# Fitting a nanobody to the helices of a BolA protein

How does a binder grip a surface where oily side chains sit among charged ones? It has to shield the hydrocarbon from water while leaving polar groups either solvated or paired. That is the problem posed by this largely helical site on a BolA family transcriptional regulator from a Rickettsiales bacterium.

Target sequence: MLEKKRIEEILNISFAPSFLQVIDNSKDHEGHVGVKGNHGETHFYIKMNSDLFKQLNKVQMHQKVYTVLKEEFDRGLHAVQLDLN

Starting nanobody: QVQLQESGGGLVQAGGSLRLSCAASGRTFSLYSMGWFRQAPGKEREFVAAIDLSSGITNYADSVKGRFTISRDNAKNTVYLQMNSLKPEDTAVYYCAAVEFEGGIDFDIYWGQGTQVTVSS

The predicted pose of the binder on its target:
Amino acid sequence: MLEKKRIEEILNISFAPSFLQVIDNSKDHEGHVGVKGNHGETHFYIKMNSDLFKQLNKVQMHQKVYTVLKEEFDRGLHAVQLDLN
Amino acid sequence: QVQLQESGGGLVQAGGSLRLSCAASGRTFSLYSMGWFRQAPGKEREFVAAIDLSSGITNYADSVKGRFTISRDNAKNTVYLQMNSLKPEDTAVYYCAAVEFEGGIDFDIYWGQGTQVTVSS
Repeated sequence: MLEKKRIEEILNISFAPSFLQVIDNSKDHEGHVGVKGNHGETHFYIKMNSDLFKQLNKVQMHQKVYTVLKEEFDRGLHAVQLDLN
Repeated sequence: QVQLQESGGGLVQAGGSLRLSCAASGRTFSLYSMGWFRQAPGKEREFVAAIDLSSGITNYADSVKGRFTISRDNAKNTVYLQMNSLKPEDTAVYYCAAVEFEGGIDFDIYWGQGTQVTVSS
């Protein structure tokens, strides 16, 4: 099962986004310490627009996404770059 | 902690309609989103629709926009998927999913067992 697809499923149901783009950048980060010590895909770019963010500042938006993706970090997701609106 | 039970699947002719239901039971007070996914034979599971249980904000996969409507009944802890103008391509097992978010600490997704929808041409 592709980690990208799982991340997309989680974000779609959690935030009902009007726009969602998930890009796997893991090849650009091969050799990073966390990647070598953990199995699986590890670096993603996420651009997401959601009406659920309208009353949140950027820190609050990031915190919600990190919470929602906690299981993926436990599975070996190393880093996400977030562009949230 | 949360149990999801789908119903309403079945066989329908192309152009027809079905309404799926997903009833949540158990510790439902911390659910904040529910939705539907589907999986056709030989394909990956795909997103269909979701609704935020507090705000009512909805979103749909492009392939179902204008034909499917997700809605909720707060009194029954139930969400519905009204499927109109059904096509053979909509044939799949439809899964209900629910997201629990408790105090900003724990995040869990619950899945139903699935209900078969078959659209004949």

All structures and binding effects described here are computed predictions, not measurements. Residues are numbered sequentially along each chain, not by an antibody scheme. Mutations are always in the nanobody, whose binding loops are CDR1, CDR2 and CDR3.

## Ala97Leu, Val99Ile and Phe107Met

In CDR3, Ala97 grazes target Ile13, Val99 rests against it, and Phe107 covers target Ile10 and Val68. Is this variant worth synthesizing for tighter binding?

Prediction: No, it probably binds worse.

No reliable pose emerges. All three replacements are hydrophobic, so the trouble may be shape. The starting design remains the current lead.

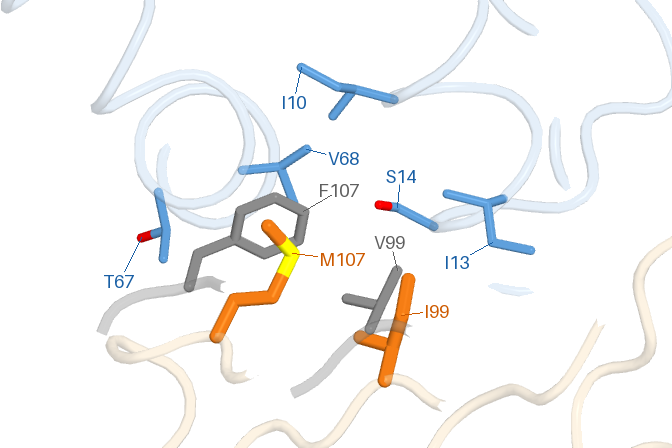
Phe107Met and Val99Ile near target Ile10, Ile13 and Val68, with old side chains gray, new ones orange and target residues blue. Throughout, dashed lines are the polar contacts of just the one model drawn; only those that persist from model to model count as bonds in the text.

## Val99Tyr and Ile105Trp

Val99 sits on target Ile13, while Ile105, also in CDR3, skims target Thr67 and Lys70. Where does this variant land relative to the current lead?

Prediction: Below it.

Its placement is uncertain. The aromatic rings may need more room than the interface offers.

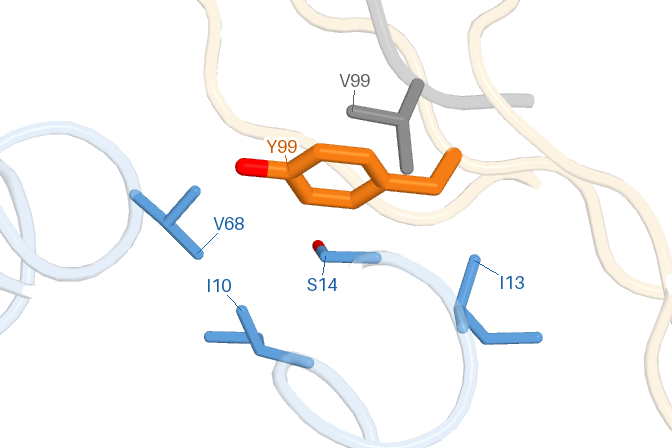
Val99Tyr beside target Ile10, Ile13, Ser14 and Val68.

## Ser33Ala, Ala50Gly and Phe101Leu

Ser33 in CDR1 hydrogen-bonds to the backbone of target Ile13, Ala50 in CDR2 nestles against that residue, and Phe101 in CDR3 meets target Thr67. How does binding shift, if at all?

Prediction: It shifts downward.

The complex is poorly defined. Each mutation trims a contacting side chain, which could leave gaps.

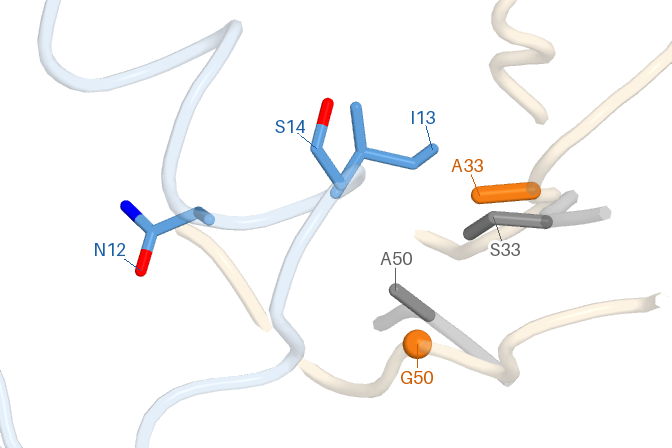
Ser33Ala and Ala50Gly beside target Asn12, Ile13 and Ser14.

## Gly35Ser and Ile57Lys

Gly35 in CDR1 just reaches target Ile13, and Ile57 in CDR2 lies against target Asp51 and Leu52. What happens to binding with these mutations?

Prediction: Binding probably deteriorates.

Lysine could in principle pair with target Asp51, but no trustworthy pose supports that or explains the decline.

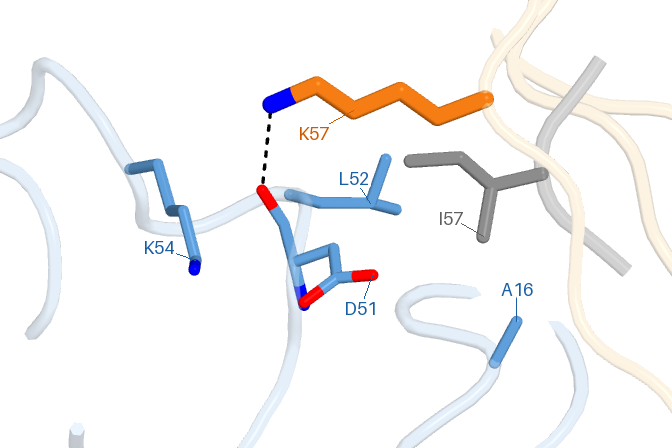
Ile57Lys near target Asp51, Leu52 and Lys54.

## Tyr32His, Ser33Arg and Ala50Gln

Tyr32 in CDR1 leans on target Ser14, while Ser33 and Ala50 engage target Ile13. How do these mutations affect recognition?

Prediction: Recognition suffers.

The nanobody finds no convincing position. Long polar side chains may be hard to fit around a hydrophobic isoleucine.

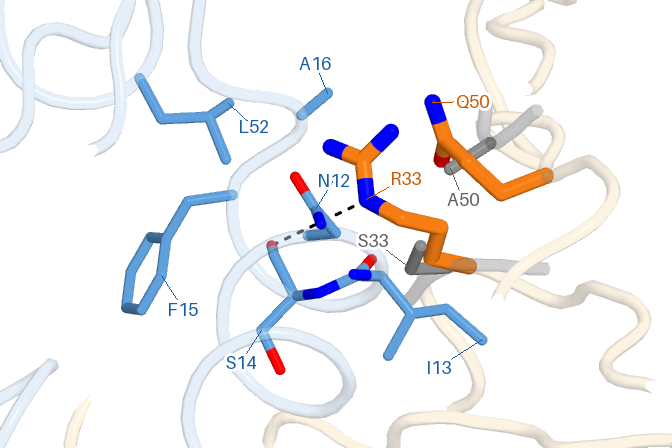
Ser33Arg and Ala50Gln near target Ile13, Ala16 and Leu52.

## Asp52Phe and Ala97Tyr

The nanobody's Asp52, in CDR2, contacts the target's Leu52, and Ala97 lightly touches target Ile13. Is this variant worth making for a tighter grip?

Prediction: No, binding is probably weaker.

Phenylalanine is a natural partner for leucine, but either new ring could be too bulky. Without a dependable structure, that remains a guess.

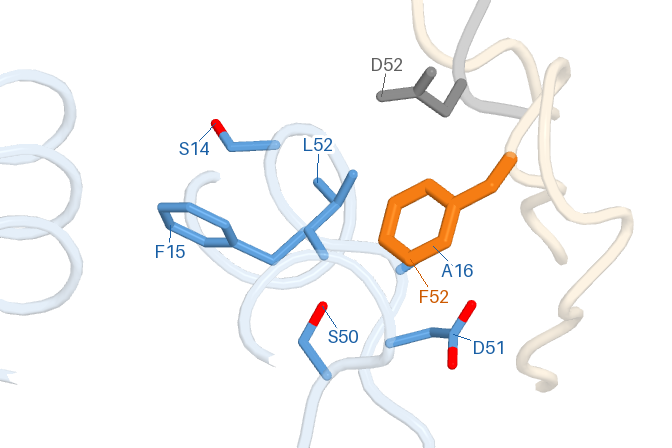
Asp52Phe near target Ala16, Asp51 and Leu52.

## Val99Thr and Ile109Val

Val99 presses on target Ile13, whereas Ile109 in CDR3 has no lasting target contact. Where does this pair fall against the current lead?

Prediction: Below it.

The binding mode is unresolved. Threonine keeps valine's shape but swaps a methyl for a hydroxyl, plausibly a poor match for isoleucine. Ile109Val may contribute too.

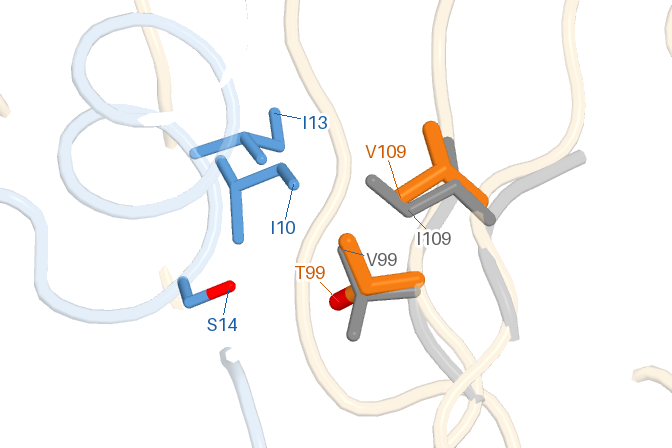
Val99Thr and Ile109Val with target Ile10, Ile13 and Ser14.

## Ser33Asn and Gly35Asp

Ser33 bonds to the backbone of target Ile13, a residue that Gly35 only brushes. Does binding shift with these CDR1 mutations?

Prediction: It shifts downward.

No clear pose results. One possible cost is stripping water from aspartate's charge beside a hydrocarbon side chain.

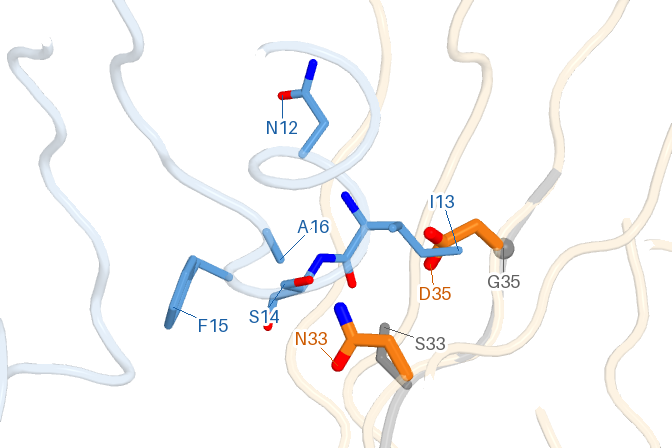
Ser33Asn and Gly35Asp, overlaid on the current lead's pose, near target Asn12, Ile13 and Ser14.

## Ala50Arg and Ala97Glu

Both alanines border target Ile13, Ala50 closely and Ala97 marginally. What happens to binding when they become charged?

Prediction: Binding probably deteriorates.

The geometry is again uncertain, though bulk and buried charge are both plausible penalties. The starting design is still the current lead.

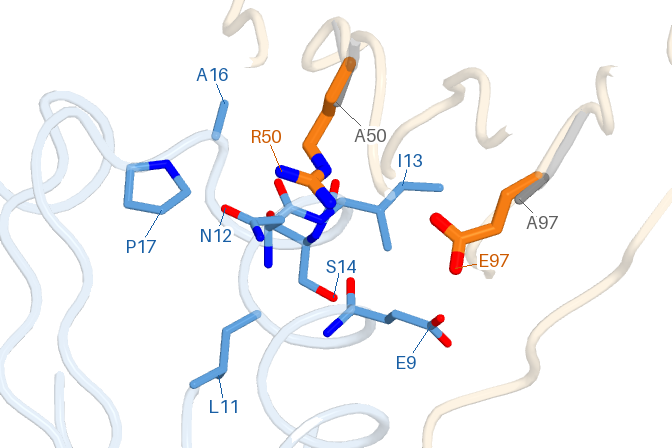
Ala50Arg and Ala97Glu, overlaid on the current lead's pose, near target Glu9, Asn12 and Ile13.

## Ser33Pro and Gly104Leu

Ser33 supplies its hydrogen bond to the target backbone, and Gly104 in CDR3 grazes target Thr67. What is the effect on recognition?

Prediction: Recognition improves.

Pro33 gives up that bond and settles against target Phe15, Ala16 and Leu52. Leu104 contacts target Gln60, and its backbone hydrogen-bonds to target Thr67. Nearby, Phe101 gains target Ser14 and Phe15. In the framework, Phe47 adds a backbone hydrogen bond to target Glu9 as Phe37 loses touch with that residue.

Proline's compact ring probably suits its nonpolar neighbours, although either mutation could drive the gain. Both carry forward.

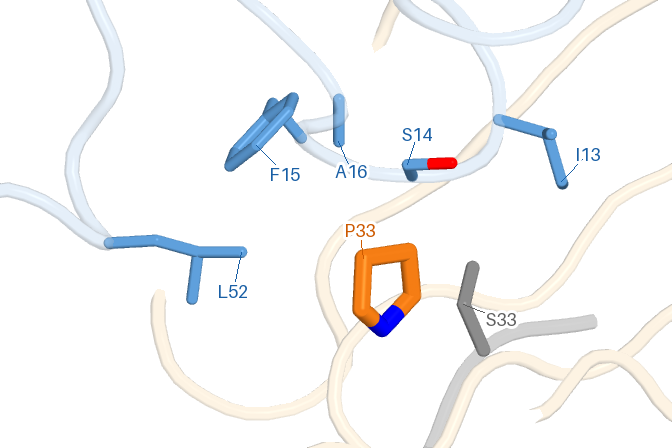
Ser33Pro beside target Ile13, Phe15, Ala16 and Leu52.

## Tyr32Asp and Ile57Thr

In the current lead, Tyr32 has no persistent target contact and Ile57 rests on target Ser18. Is this variant worth synthesizing for tighter binding?

Prediction: Yes, likely worth it, with a large expected gain.

Thr57 keeps target Ser18 and adds a hydrogen bond to target Asp51, while Asp32 just reaches target Leu52. Pro33, Phe37 and Ala50 pick up target Ser14, Glu9 and Ala16, respectively.

Threonine seems suited to this polar edge because it retains a branched shape while offering a hydroxyl to the carboxylate. Its contribution is not isolated, and both mutations join the current lead.

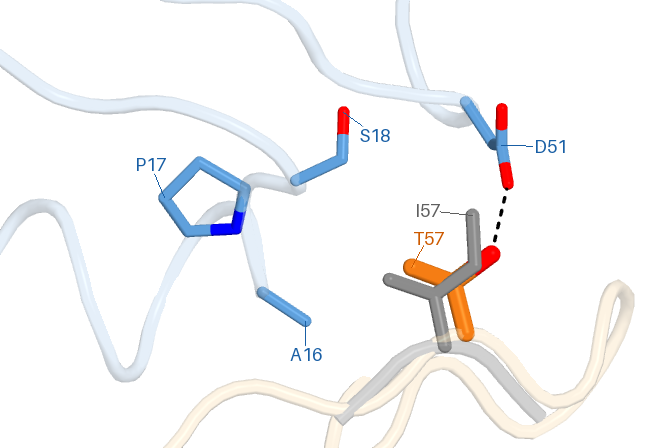
Ile57Thr beside target Ser18 and Asp51.

## Gly35Met and Leu104Tyr

Gly35 skims target Ile13. Leu104 now lies against target Gln60 and Gln63, with its backbone bonded to target Thr67. Where does this variant land?

Prediction: Far below the current lead.

No credible pose survives. Methionine may crowd target Ile13, or the rigid tyrosine ring may not fit where leucine does.

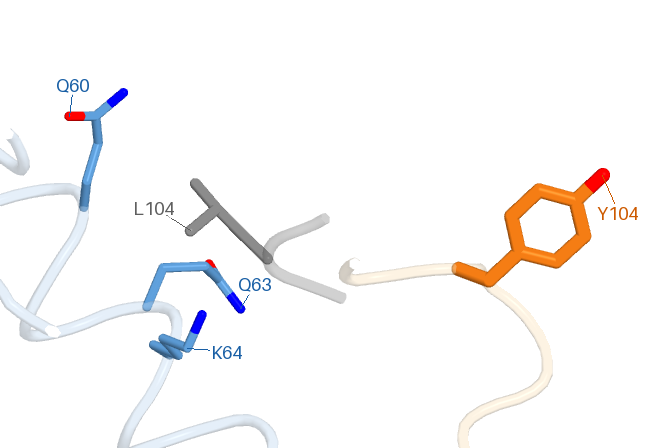
Leu104Tyr, overlaid on the current lead's pose, near target Gln60, Gln63 and Lys64.

## Met34Asn, Asn59Glu and Phe107Met

Met34 in CDR1 brushes target Ile13. Asn59 in CDR2 touches target Ala16 and hydrogen-bonds to target Asn12 and the backbone of target Pro17. Phe107 covers target Ile10, Ser14 and Val68. How does binding shift, if at all?

Prediction: It shifts sharply downward.

The complex cannot be modelled with confidence, and each mutation is a suspect. Glutamate lacks asparagine's hydrogen-bond donor, methionine lacks phenylalanine's flat face, and position 34 usually supports a nanobody's own core.

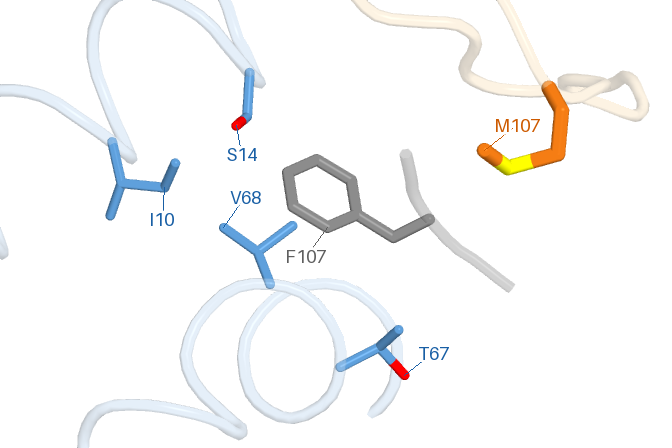
Phe107Met, overlaid on the current lead's pose, near target Ile10, Ser14 and Val68.

## Phe29Asp, Asp52Ala and Thr58Ser

Phe29 in CDR1 makes no steady contact. In CDR2, Asp52 sits near the similarly charged target Asp51, and Thr58 grazes target Pro17. What happens to binding?

Prediction: Binding probably improves.

Ala52 lightly touches target Ala16 and Leu52, while Asp29 and Ser58 have no regular partners. Asp32 closes onto target Leu52 and Phe47 onto target Ile13, though Phe37, Phe101 and Phe107 release target Glu9, Ser14 and Ile10, respectively.

Relief of charge repulsion is a plausible reason. The earlier Asp52Phe variant also removes that charge yet fares worse, so size or the accompanying mutations presumably matter. All three mutations enter the current lead.

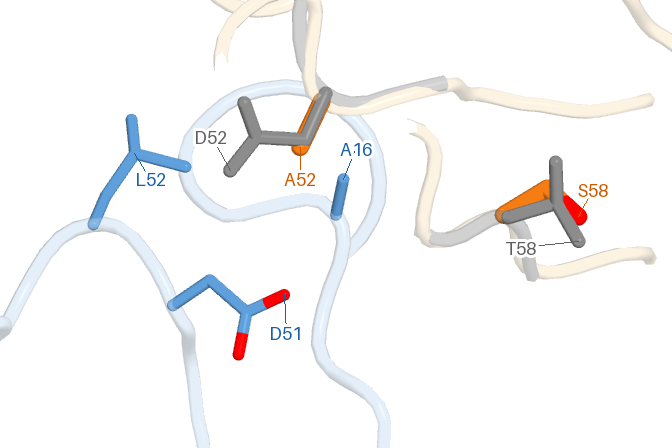
Asp52Ala and Thr58Ser with target Ala16, Asp51 and Leu52.

## Ile105Thr and Asp108Lys

In CDR3, Ile105 now contacts target Gln63, while Asp108 has no consistent target partner. How does recognition respond?

Prediction: It looks essentially the same.

Thr105 keeps the contact, and Lys108 stays unengaged, which may explain why reversing the charge is tolerated. Phe101 and Phe107 regain target Ser14 and Ile10 without evident benefit, so the current lead stands.

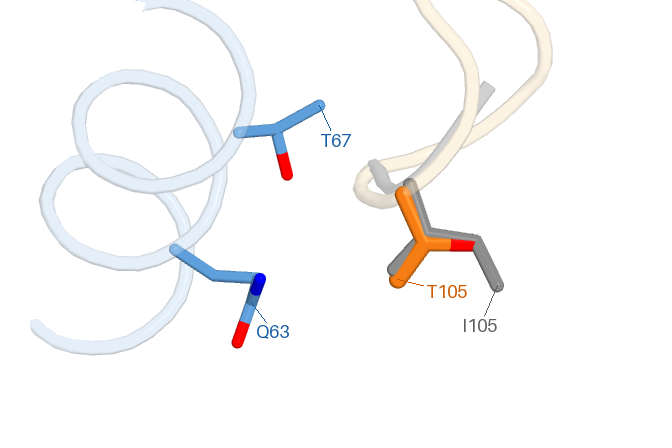
Ile105Thr beside target Gln63 and Thr67.

## Asp32Met, Pro33Met and Ser55Asn

Asp32 touches target Leu52, and Pro33 fits against target Ser14, Phe15, Ala16 and Leu52. Ser55 in CDR2 hydrogen-bonds to target Asp51. Is this variant worth making for stronger binding?

Prediction: No, it probably binds worse.

Met32 and Asn55 disengage, Met33 misses target Phe15, and Phe47 loses target Glu9 and Ile13. New contacts from Phe37, Phe101 and Gly103 apparently fail to compensate. Longer side chains may fit this patch less neatly, and none is kept.

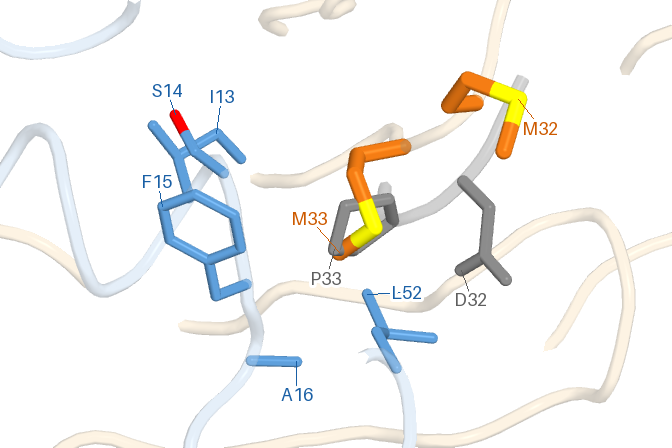
Pro33Met and Asp32Met near target Ser14, Phe15, Ala16 and Leu52.

## Gly103Ser and Ile105Thr

Gly103 in CDR3 skims target Lys64, and Ile105 rests on target Gln63. Where does this variant land relative to the current lead?

Prediction: On par.

Ser103 makes no stable contact, and Thr105 again holds target Gln63. Phe107 gains target Thr67 while Phe47 loses target Ile13, perhaps an even trade. Neither mutation is retained.

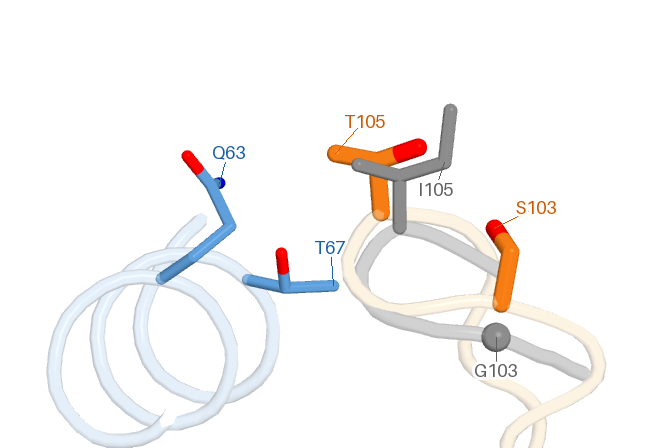
Ile105Thr and Gly103Ser with target Gln63 and Thr67.

## What this target wants from a binder

The best design carries Phe29Asp, Tyr32Asp, Ser33Pro, Asp52Ala, Ile57Thr, Thr58Ser and Gly104Leu. It is predicted to bind far better than the start, with a confidently modelled interface.

Final sequence: QVQLQESGGGLVQAGGSLRLSCAASGRTDSLDPMGWFRQAPGKEREFVAAIALSSGTSNYADSVKGRFTISRDNAKNTVYLQMNSLKPEDTAVYYCAAVEFEGLIDFDIYWGQGTQVTVSS

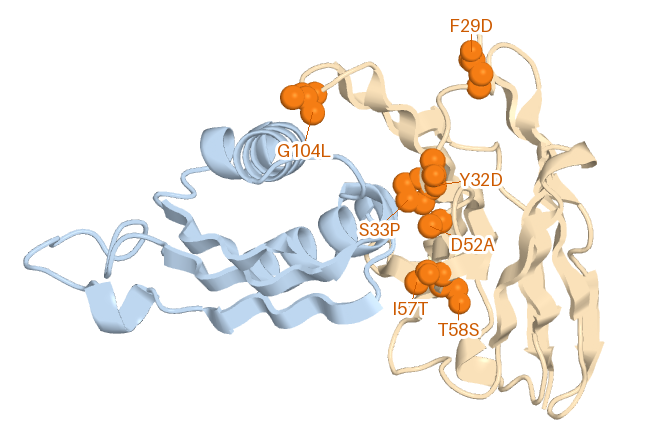
The final complex, with the target pale blue, the nanobody pale orange and side chains that differ from the start as orange spheres.

The predictions favor a close hydrophobic fit around target Ile13, built from the nanobody's aromatic Phe37 and Phe47 and its compact Ala50, Ala97 and Val99. Alongside, Pro33 meets target Phe15, Ala16 and Leu52, Phe101 and Phe107 cover target Val68, and Leu104 reaches target Gln60 and Gln63. Position 105 accepts isoleucine or threonine.

At the polar edge, they favor short, neutral hydrogen-bonding side chains: Ser55 and Thr57 for target Asp51, and Asn59 for target Asn12. A small, uncharged residue appears to suit nanobody position 52.

They argue against added bulk or polarity at nanobody positions 35, 50, 97 and 99, and against negative charge beside target Asp51. Because every variant combines mutations, these preferences for individual positions remain inferences.